A nanobody against a Bradyrhizobium DUF6636 domain-containing protein

The target is a DUF6636 domain-containing protein from Bradyrhizobium.

Target sequence: MVCQFYTDNGQGVLRCDIMNMETRPRRPADCDLDYGHAFEMSAKGNAERICTGDTVMDPSLPVLAYGEVWRRAGFTCRSEQAGLTCFNAMQHGFSLARGKQELF

Starting nanobody, numbered sequentially along the chain: QVQLQESGGGLVQAGGSLRLSCAASGSTSNIRVSGWYRQAPGKEREFVATILSSGIIFYADSVKGRFTISRDNAKNTVYLQMNSLKPEDTAVYYCAVVVATDSTGDNNQNYWGQGTQVTVSS

The predicted pose of the binder on its target:
Amino acid sequence: MVCQFYTDNGQGVLRCDIMNMETRPRRPADCDLDYGHAFEMSAKGNAERICTGDTVMDPSLPVLAYGEVWRRAGFTCRSEQAGLTCFNAMQHGFSLARGKQELF
Amino acid sequence: QVQLQESGGGLVQAGGSLRLSCAASGSTSNIRVSGWYRQAPGKEREFVATILSSGIIFYADSVKGRFTISRDNAKNTVYLQMNSLKPEDTAVYYCAVVVATDSTGDNNQNYWGQGTQVTVSS
Repeated sequence: MVCQFYTDNGQGVLRCDIMNMETRPRRPADCDLDYGHAFEMSAKGNAERICTGDTVMDPSLPVLAYGEVWRRAGFTCRSEQAGLTCFNAMQHGFSLARGKQELF
Repeated sequence: QVQLQESGGGLVQAGGSLRLSCAASGSTSNIRVSGWYRQAPGKEREFVATILSSGIIFYADSVKGRFTISRDNAKNTVYLQMNSLKPEDTAVYYCAVVVATDSTGDNNQNYWGQGTQVTVSS
């Protein structure tokens, strides 16, 4: 899994891609790009699985060892053996594993 | 709609302990995340601890090893056991939850309690 942190109009944004999923979600009718691999949230907003044809090209997060925590701009991520969990200052976020991707 | 009520705050000497409780009422069946935040006078609100419905737990570095978050699903209550308290732990402590509104998970709702004061004297 790879993640990129960037600023959009003065707001921090975290985007993470998971390419190795056991089950892909059904593409929504209003998405004419790739859907399933990309997850995004702003520093205070809901996390979303987004409709996009690209992937993270310039990851901002280092490779995290299991149990290692990354924090920036109100985001917190921790790598676990099963996957990656990230959340923002409002407790919204995602847990990404091969077997399940969950938004909260 | 979810309502949150914190309790258990108060005045305690440094080195002491307190247990905070956060009772949730209303539409509580879809709570995905429960957590504690705190705000000291003149400072921004900061993360303390969170527990996901999956059982995953996070702590702020400043409280790891001293504070324990736990959950009683039968009572819809989240706890924060605070041990080895220090004066810098003085703050208003807020309970917060995230509730799923549908199966997609991209429109979850965040709810906050009114806060409970914790004061740690030296």

All structures and changes in binding described here were computed, and none was measured.

The first step made two replacements in the binder's CDR3, N107W and N108Q. N107 had only grazed target N46, while N108 hydrogen-bonded to N46 through its backbone and rested against target F104. Computed binding went down sharply, and no reliable pose emerged. Both new side chains were larger and may have crowded the loop, but their effects could not be separated.

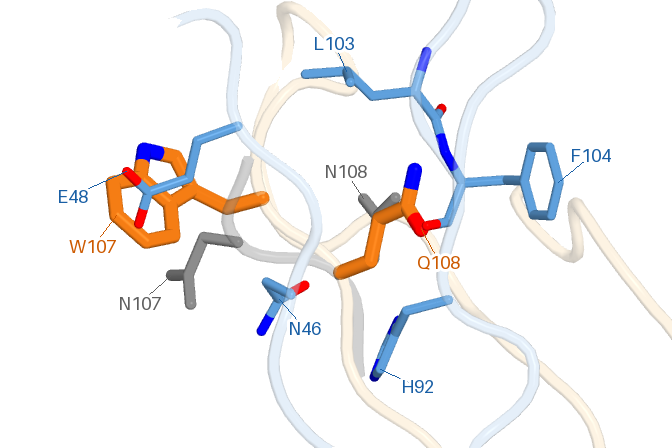
N107W and N108Q, laid onto the earlier pose near target N46, H92 and F104, with old side chains gray, new ones orange and target residues blue. Each close-up shows one of several predicted models, with close polar atoms joined by dashes; the text goes by what most predictions agree on, which may be fewer bonds.

Next came V33L and S34Q in CDR1 of the starting design. V33 had packed against target Q91 and F104, and S34 had brushed Q91. The pair was strongly disfavored by the calculation, which could not place the binder with confidence. Perhaps there was too little room around Q91 for the longer side chains.

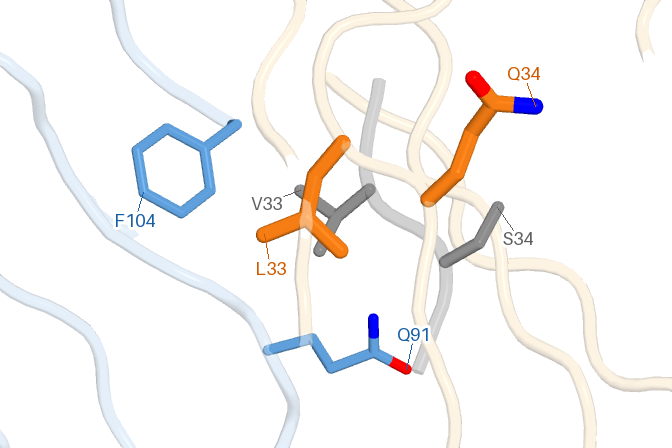
V33L and S34Q beside target Q91 and F104.

The third step combined I56Y in CDR2 with N108L and N110W in CDR3. I56 had lightly touched target R78, T85 and S95, N108 had met N46 and F104, and N110 had hydrogen-bonded to the backbone of target M90. Predicted affinity was far lower, and the pose was uncertain. Trading small amides for hydrophobic groups may have removed useful polar contacts, though the tyrosine could also have contributed.

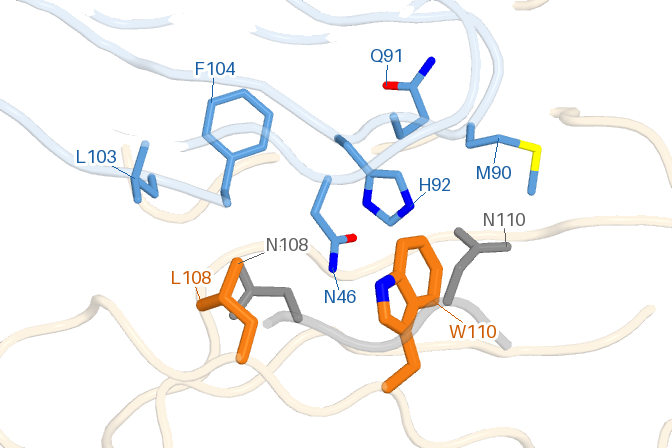
N108L and N110W near target N46, M90, H92 and F104.

G105E and Q109T, both in CDR3, were then tried on the starting design. G105 had made only glancing contact with target A47 and L103, as had Q109 with target H92. The modelled interaction got stronger, and this became the best design so far. E105 formed a salt bridge with target R49 and packed on L103, while T109 stayed marginal. Binder R32 also settled against F104, and binder D106 gained a backbone hydrogen bond to N46. The new charge pair was a plausible cause, although the glutamate was not tested alone.

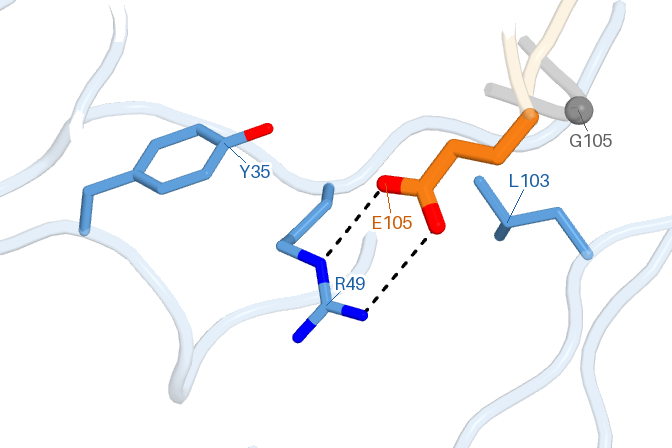
G105E with target Y35, R49 and L103.

On that design, E105D shortened the acid that reached R49 and L103, and N110D put a charge on the residue bonded to the M90 backbone. Computed binding went down steeply. D105 still lay against L103 but lost the salt bridge, and D110 bonded to target H92 in place of M90. Aspartate was probably too short to reach R49, and unlike asparagine it would normally have no side-chain hydrogen to offer a backbone carbonyl. Either loss could have mattered.

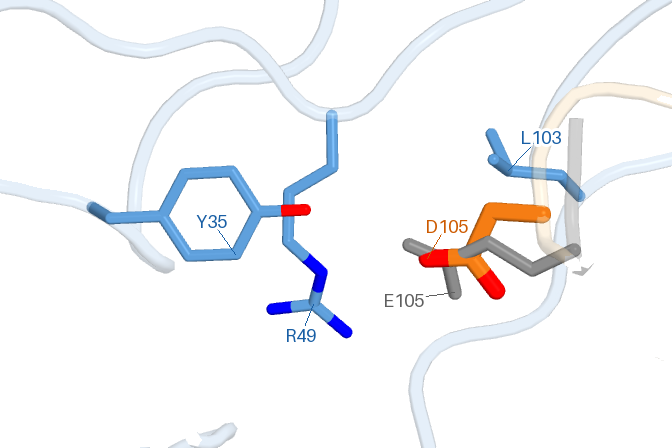
E105D with target Y35, R49 and L103.

The next step was a single replacement in CDR1, S34H, where the serine had only skimmed target Q91. It was predicted to diminish binding. The histidine touched Q91 just as lightly, so the contacts did not explain the drop.

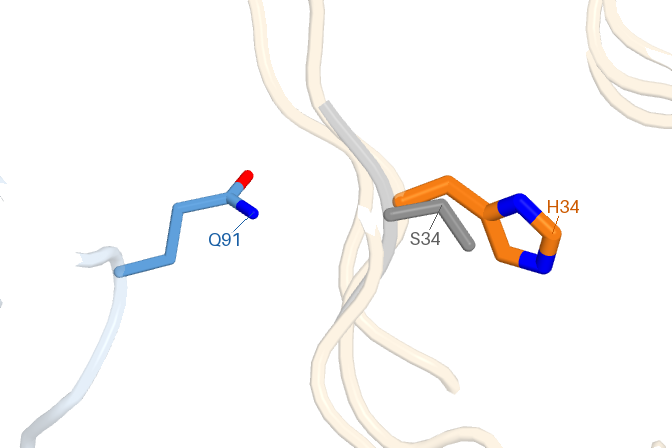
S34H next to target Q91.

F58P in CDR2 was paired with D106G in CDR3. The F58 ring had lain across target strand residues T76, R78, T85 and F87. D106 had a backbone bond to N46 and sat against the like-charged target E48. The modelled interaction got much weaker, with no dependable pose. Proline could hardly cover the same surface as an aromatic ring, and glycine may have loosened CDR3 as well.

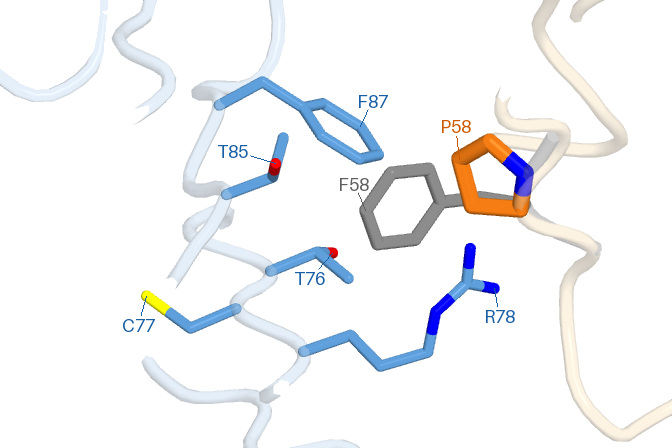
F58P, laid onto the earlier pose, against target T76, R78, T85 and F87.

R32V and V33I followed in CDR1. Both original residues had packed on target F104, and V33 also on Q91. Predicted affinity was much lower, and the complex could not be modelled confidently. Valine lacked the reach and charge that had let R32 pair with target E102 in the starting design, while isoleucine added bulk near Q91. Either might have been responsible.

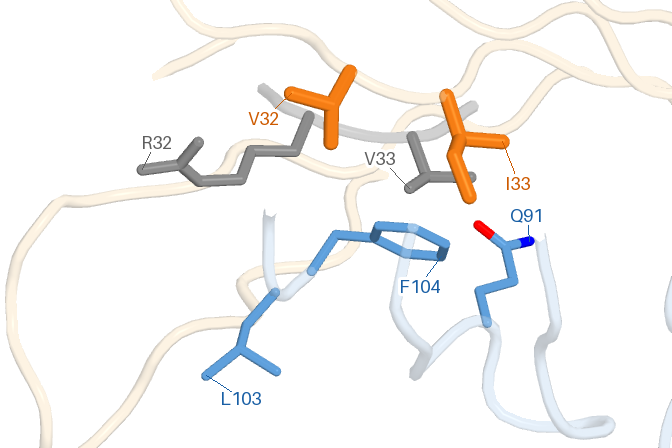
R32V and V33I near target Q91, L103 and F104.

I57P altered a CDR2 residue whose backbone had hydrogen-bonded to target R78. On its own, this replacement was heavily disfavored by the calculation and left no convincing pose. Proline has no amide hydrogen and restricts the main chain, so it probably disrupted the backbone geometry that this contact needed.

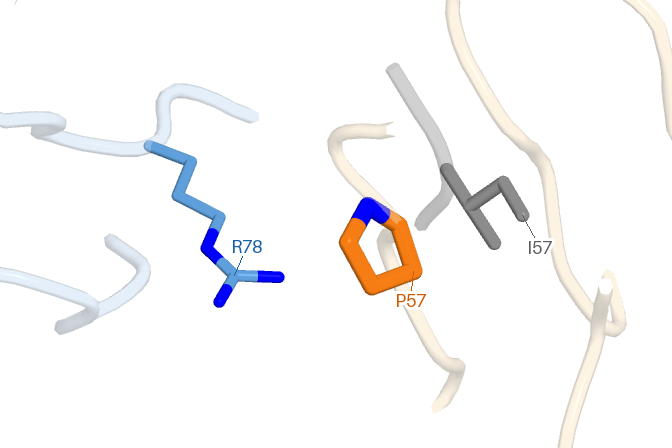
I57P beside target R78.

Another step brought together F58L in CDR2 with N107S and T109I in CDR3. F58 had covered the target patch from T76 to F87, N107 had no lasting contact, and T109 had just reached H92. Computed binding went far down, and the binder found no settled position. Since the other two residues touched so little, the ring was the likeliest loss, suggesting that an aliphatic side chain was a poor substitute for it.

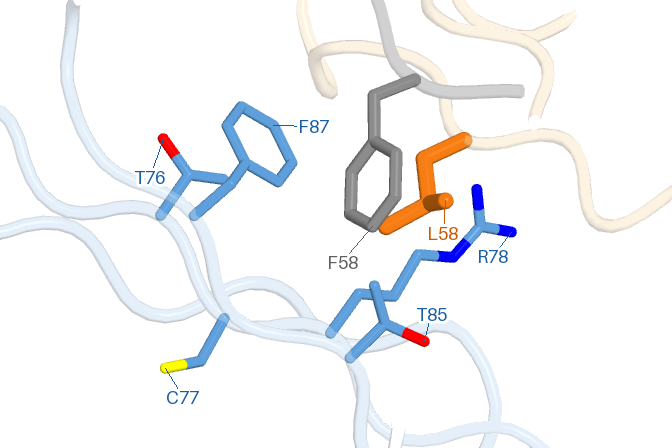
F58L over target T76, R78, T85 and F87.

S34T in CDR1, with A96G and V98L in CDR3, changed the binder residues surrounding target Q91. S34 had grazed it, A96 had bonded to it through the backbone, and V98 had packed against it and H92. Together they were predicted to diminish binding greatly, and no trustworthy pose resulted. The fit around Q91 may have been too close to tolerate this reshaping.

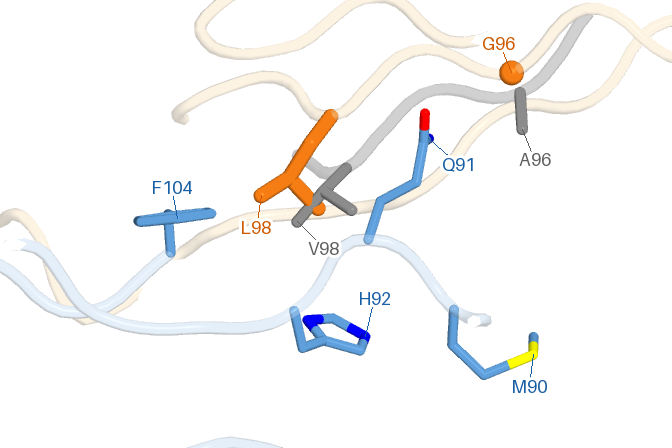
A96G and V98L around target M90, Q91, H92 and F104.

T50N was then tested alone in CDR2, where the threonine had packed on target F87 and hydrogen-bonded to Q91. Predicted affinity was higher, and N50 joined E105 and T109 in the best design so far. The asparagine kept the F87 packing but showed no bond to Q91 in this model, so the contacts left the gain unexplained.

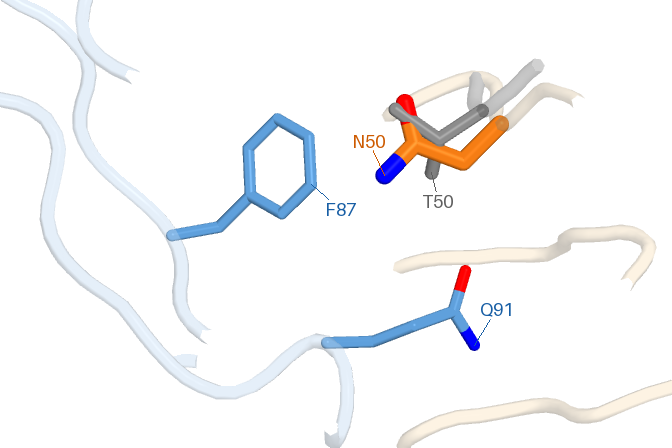
T50N with target F87 and Q91.

Working from that design, D106R reversed a CDR3 charge near target E48, at a residue whose backbone bonded to N46, and N110S shortened the partner of the M90 backbone. The modelled interaction got weaker. R106 made only faint contact with N46 and E48, forming no salt bridge. S110 kept the M90 bond and added one to H92, while binder Y37 slipped off target A89. Removing the apparent repulsion may not have made up for the lost N46 bond and A89 packing.

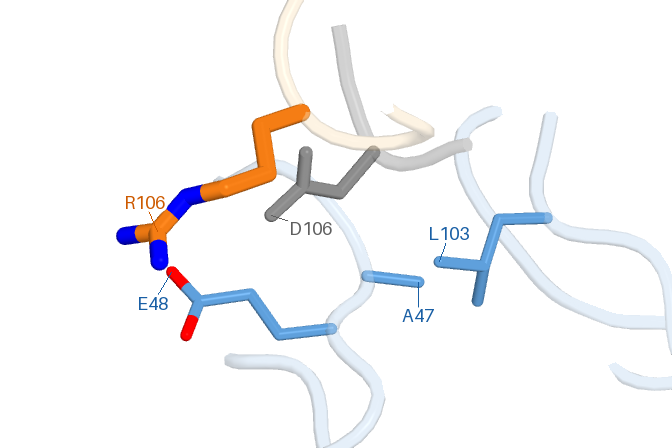
D106R near target A47, E48 and L103.

S34N and G35L in CDR1 were combined with Y59Q in CDR2. S34 had touched target Q91 lightly, G35 had a backbone bond to it, and Y59 had a backbone bond to target R71. Computed binding went down. Q59 preserved the R71 bond, N34 lost steady contact, and L35 packed on Q91 in place of the glycine's bond. Other contacts formed around Q91, but binder V33 came away from it, Y37 left A89, and R32 lost its salt bridge to target E102. The leucine's bulk may have forced this rearrangement.

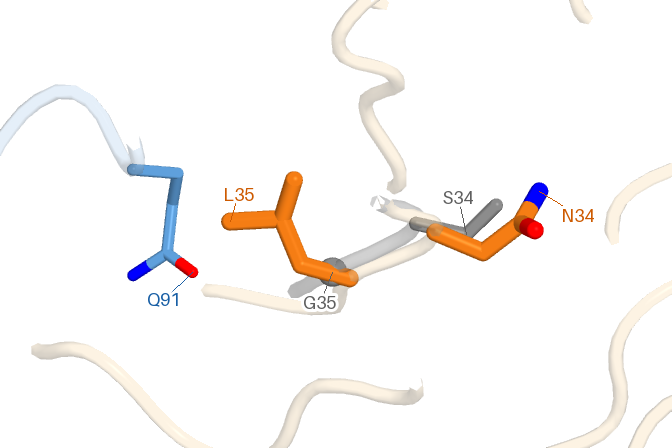
S34N and G35L beside target Q91.

Y59W and N108S came next, at the CDR2 residue bonded to target R71 and the CDR3 residue that met target N46 and F104. The calculation disfavored the pair. Both positions kept those contacts, S108 added a bond to H92, and binder S103 engaged target E102 and L103. However, the salt bridges from binder R32 to E102 and from binder E105 to R49 were lost. CDR3 seemed to have shifted, gaining hydrogen bonds at the expense of charge pairs.

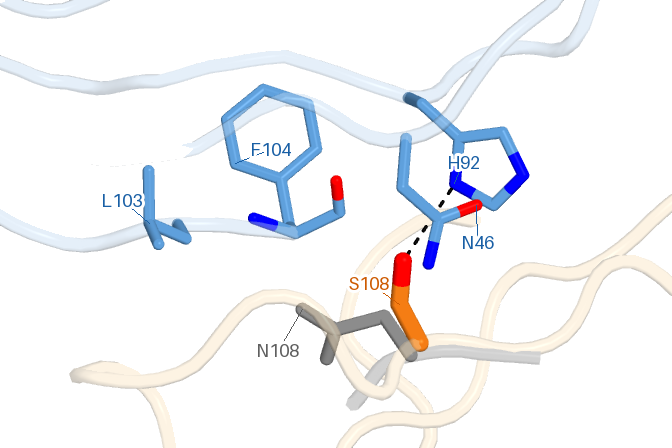
N108S among target N46, H92, L103 and F104.

The following step joined G35V in CDR1 to L52F and F58S in CDR2. G35 had bonded to target Q91, L52 had packed on F104, and F58 had spanned T76, R78, T85 and F87. Predicted affinity was very much lower, with no credible pose. Serine would have left the patch under F58 largely bare, and the two larger residues may have added crowding.

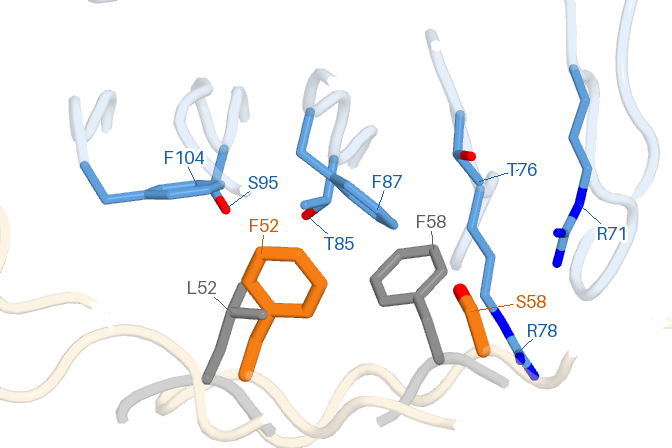
L52F and F58S with target T76, R78, T85, F87 and F104.

Y59L in CDR2 was tried with V98T in CDR3. Y59 had held target R71 through its backbone, and V98 had packed against Q91, H92 and F104. The modelled interaction got weaker. L59 kept the backbone bond. T98 hydrogen-bonded to Q91 and stayed on F104 but no longer packed on H92, and binder Y37 moved from A89 to Q91. The extra polar contacts may not have repaid the cost of burying a hydroxyl, though the missing tyrosine could also have counted.

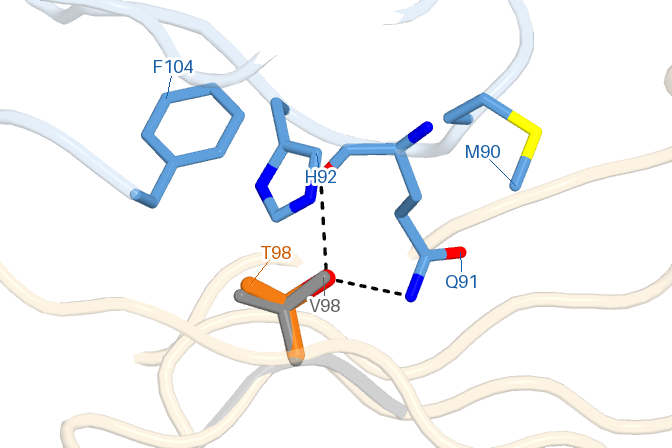
V98T with target M90, Q91, H92 and F104.

V33A and S34H in CDR1 were then combined with T109E in CDR3. V33 had packed on target Q91 and F104, while S34 and T109 had only brushed Q91 and H92, respectively. The combination was predicted to boost binding and was kept. A33 packed on Q91 alone, H34 made a backbone bond to Q91 as G35 lost its own, and E109 remained peripheral. Binder Y37 switched its backbone partner from target A89 to N88 and Q91, binder R32 bonded to the L103 backbone, and E105 lost its bridge to R49. Because S34H alone had been disfavored, its surroundings evidently mattered. The smaller A33 may have let CDR1 settle differently, but N50 and E109 were also new since that test.

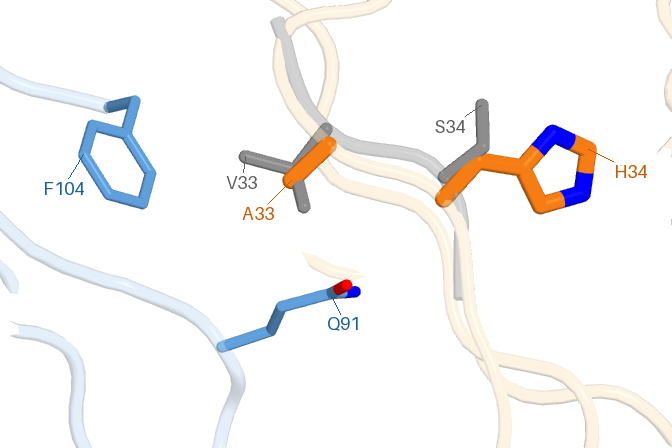
V33A and S34H beside target Q91 and F104.

That design was the best overall, carrying V33A, S34H, T50N, G105E and T109E. Its predicted affinity was far higher than that of the start, and its interface was modelled with confidence.

Final sequence: QVQLQESGGGLVQAGGSLRLSCAASGSTSNIRAHGWYRQAPGKEREFVANILSSGIIFYADSVKGRFTISRDNAKNTVYLQMNSLKPEDTAVYYCAVVVATDSTEDNNENYWGQGTQVTVSS

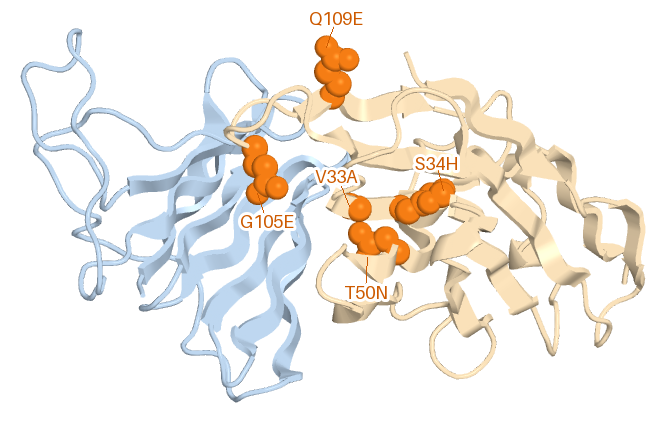
The whole final complex, with the target pale blue, the binder pale orange and the side chains that differ from the start as orange spheres.

The predictions favored a binder that closely enclosed target Q91. In the final model, that meant small A33, nonpolar V98, hydrogen bonds from Y37 and N50, and the backbones of H34 and A96. Designs with larger residues at binder positions 33 or 35 were all disfavored, always alongside other replacements, and histidine at 34 was favored only in combination.

On the target's strands, the calculation favored aromatic cover, with binder F58 over T76, R78, T85 and F87, and binder F47 on F87. Every design lacking F58 fared much worse, as did proline at 57. Backbone bonds from binder 57 and 59 held R78 and R71, and binder D61 paired with R71. The bond from 59 survived each replacement there, yet none of those designs was favored over tyrosine.

At the target's C-terminus, the models favored a long, positive R32 against E102, L103 and F104, with binder L52 and N108 also packing on F104. Asparagines at 108 and 110 secured target N46 and M90, and binder W112 lay on M90. Glutamate at 105 was carried forward, but it ended near the like-charged E102 without its R49 bridge, so its role remained uncertain. Added hydrogen bonds were often disfavored when they came at the expense of existing packing or charge pairs.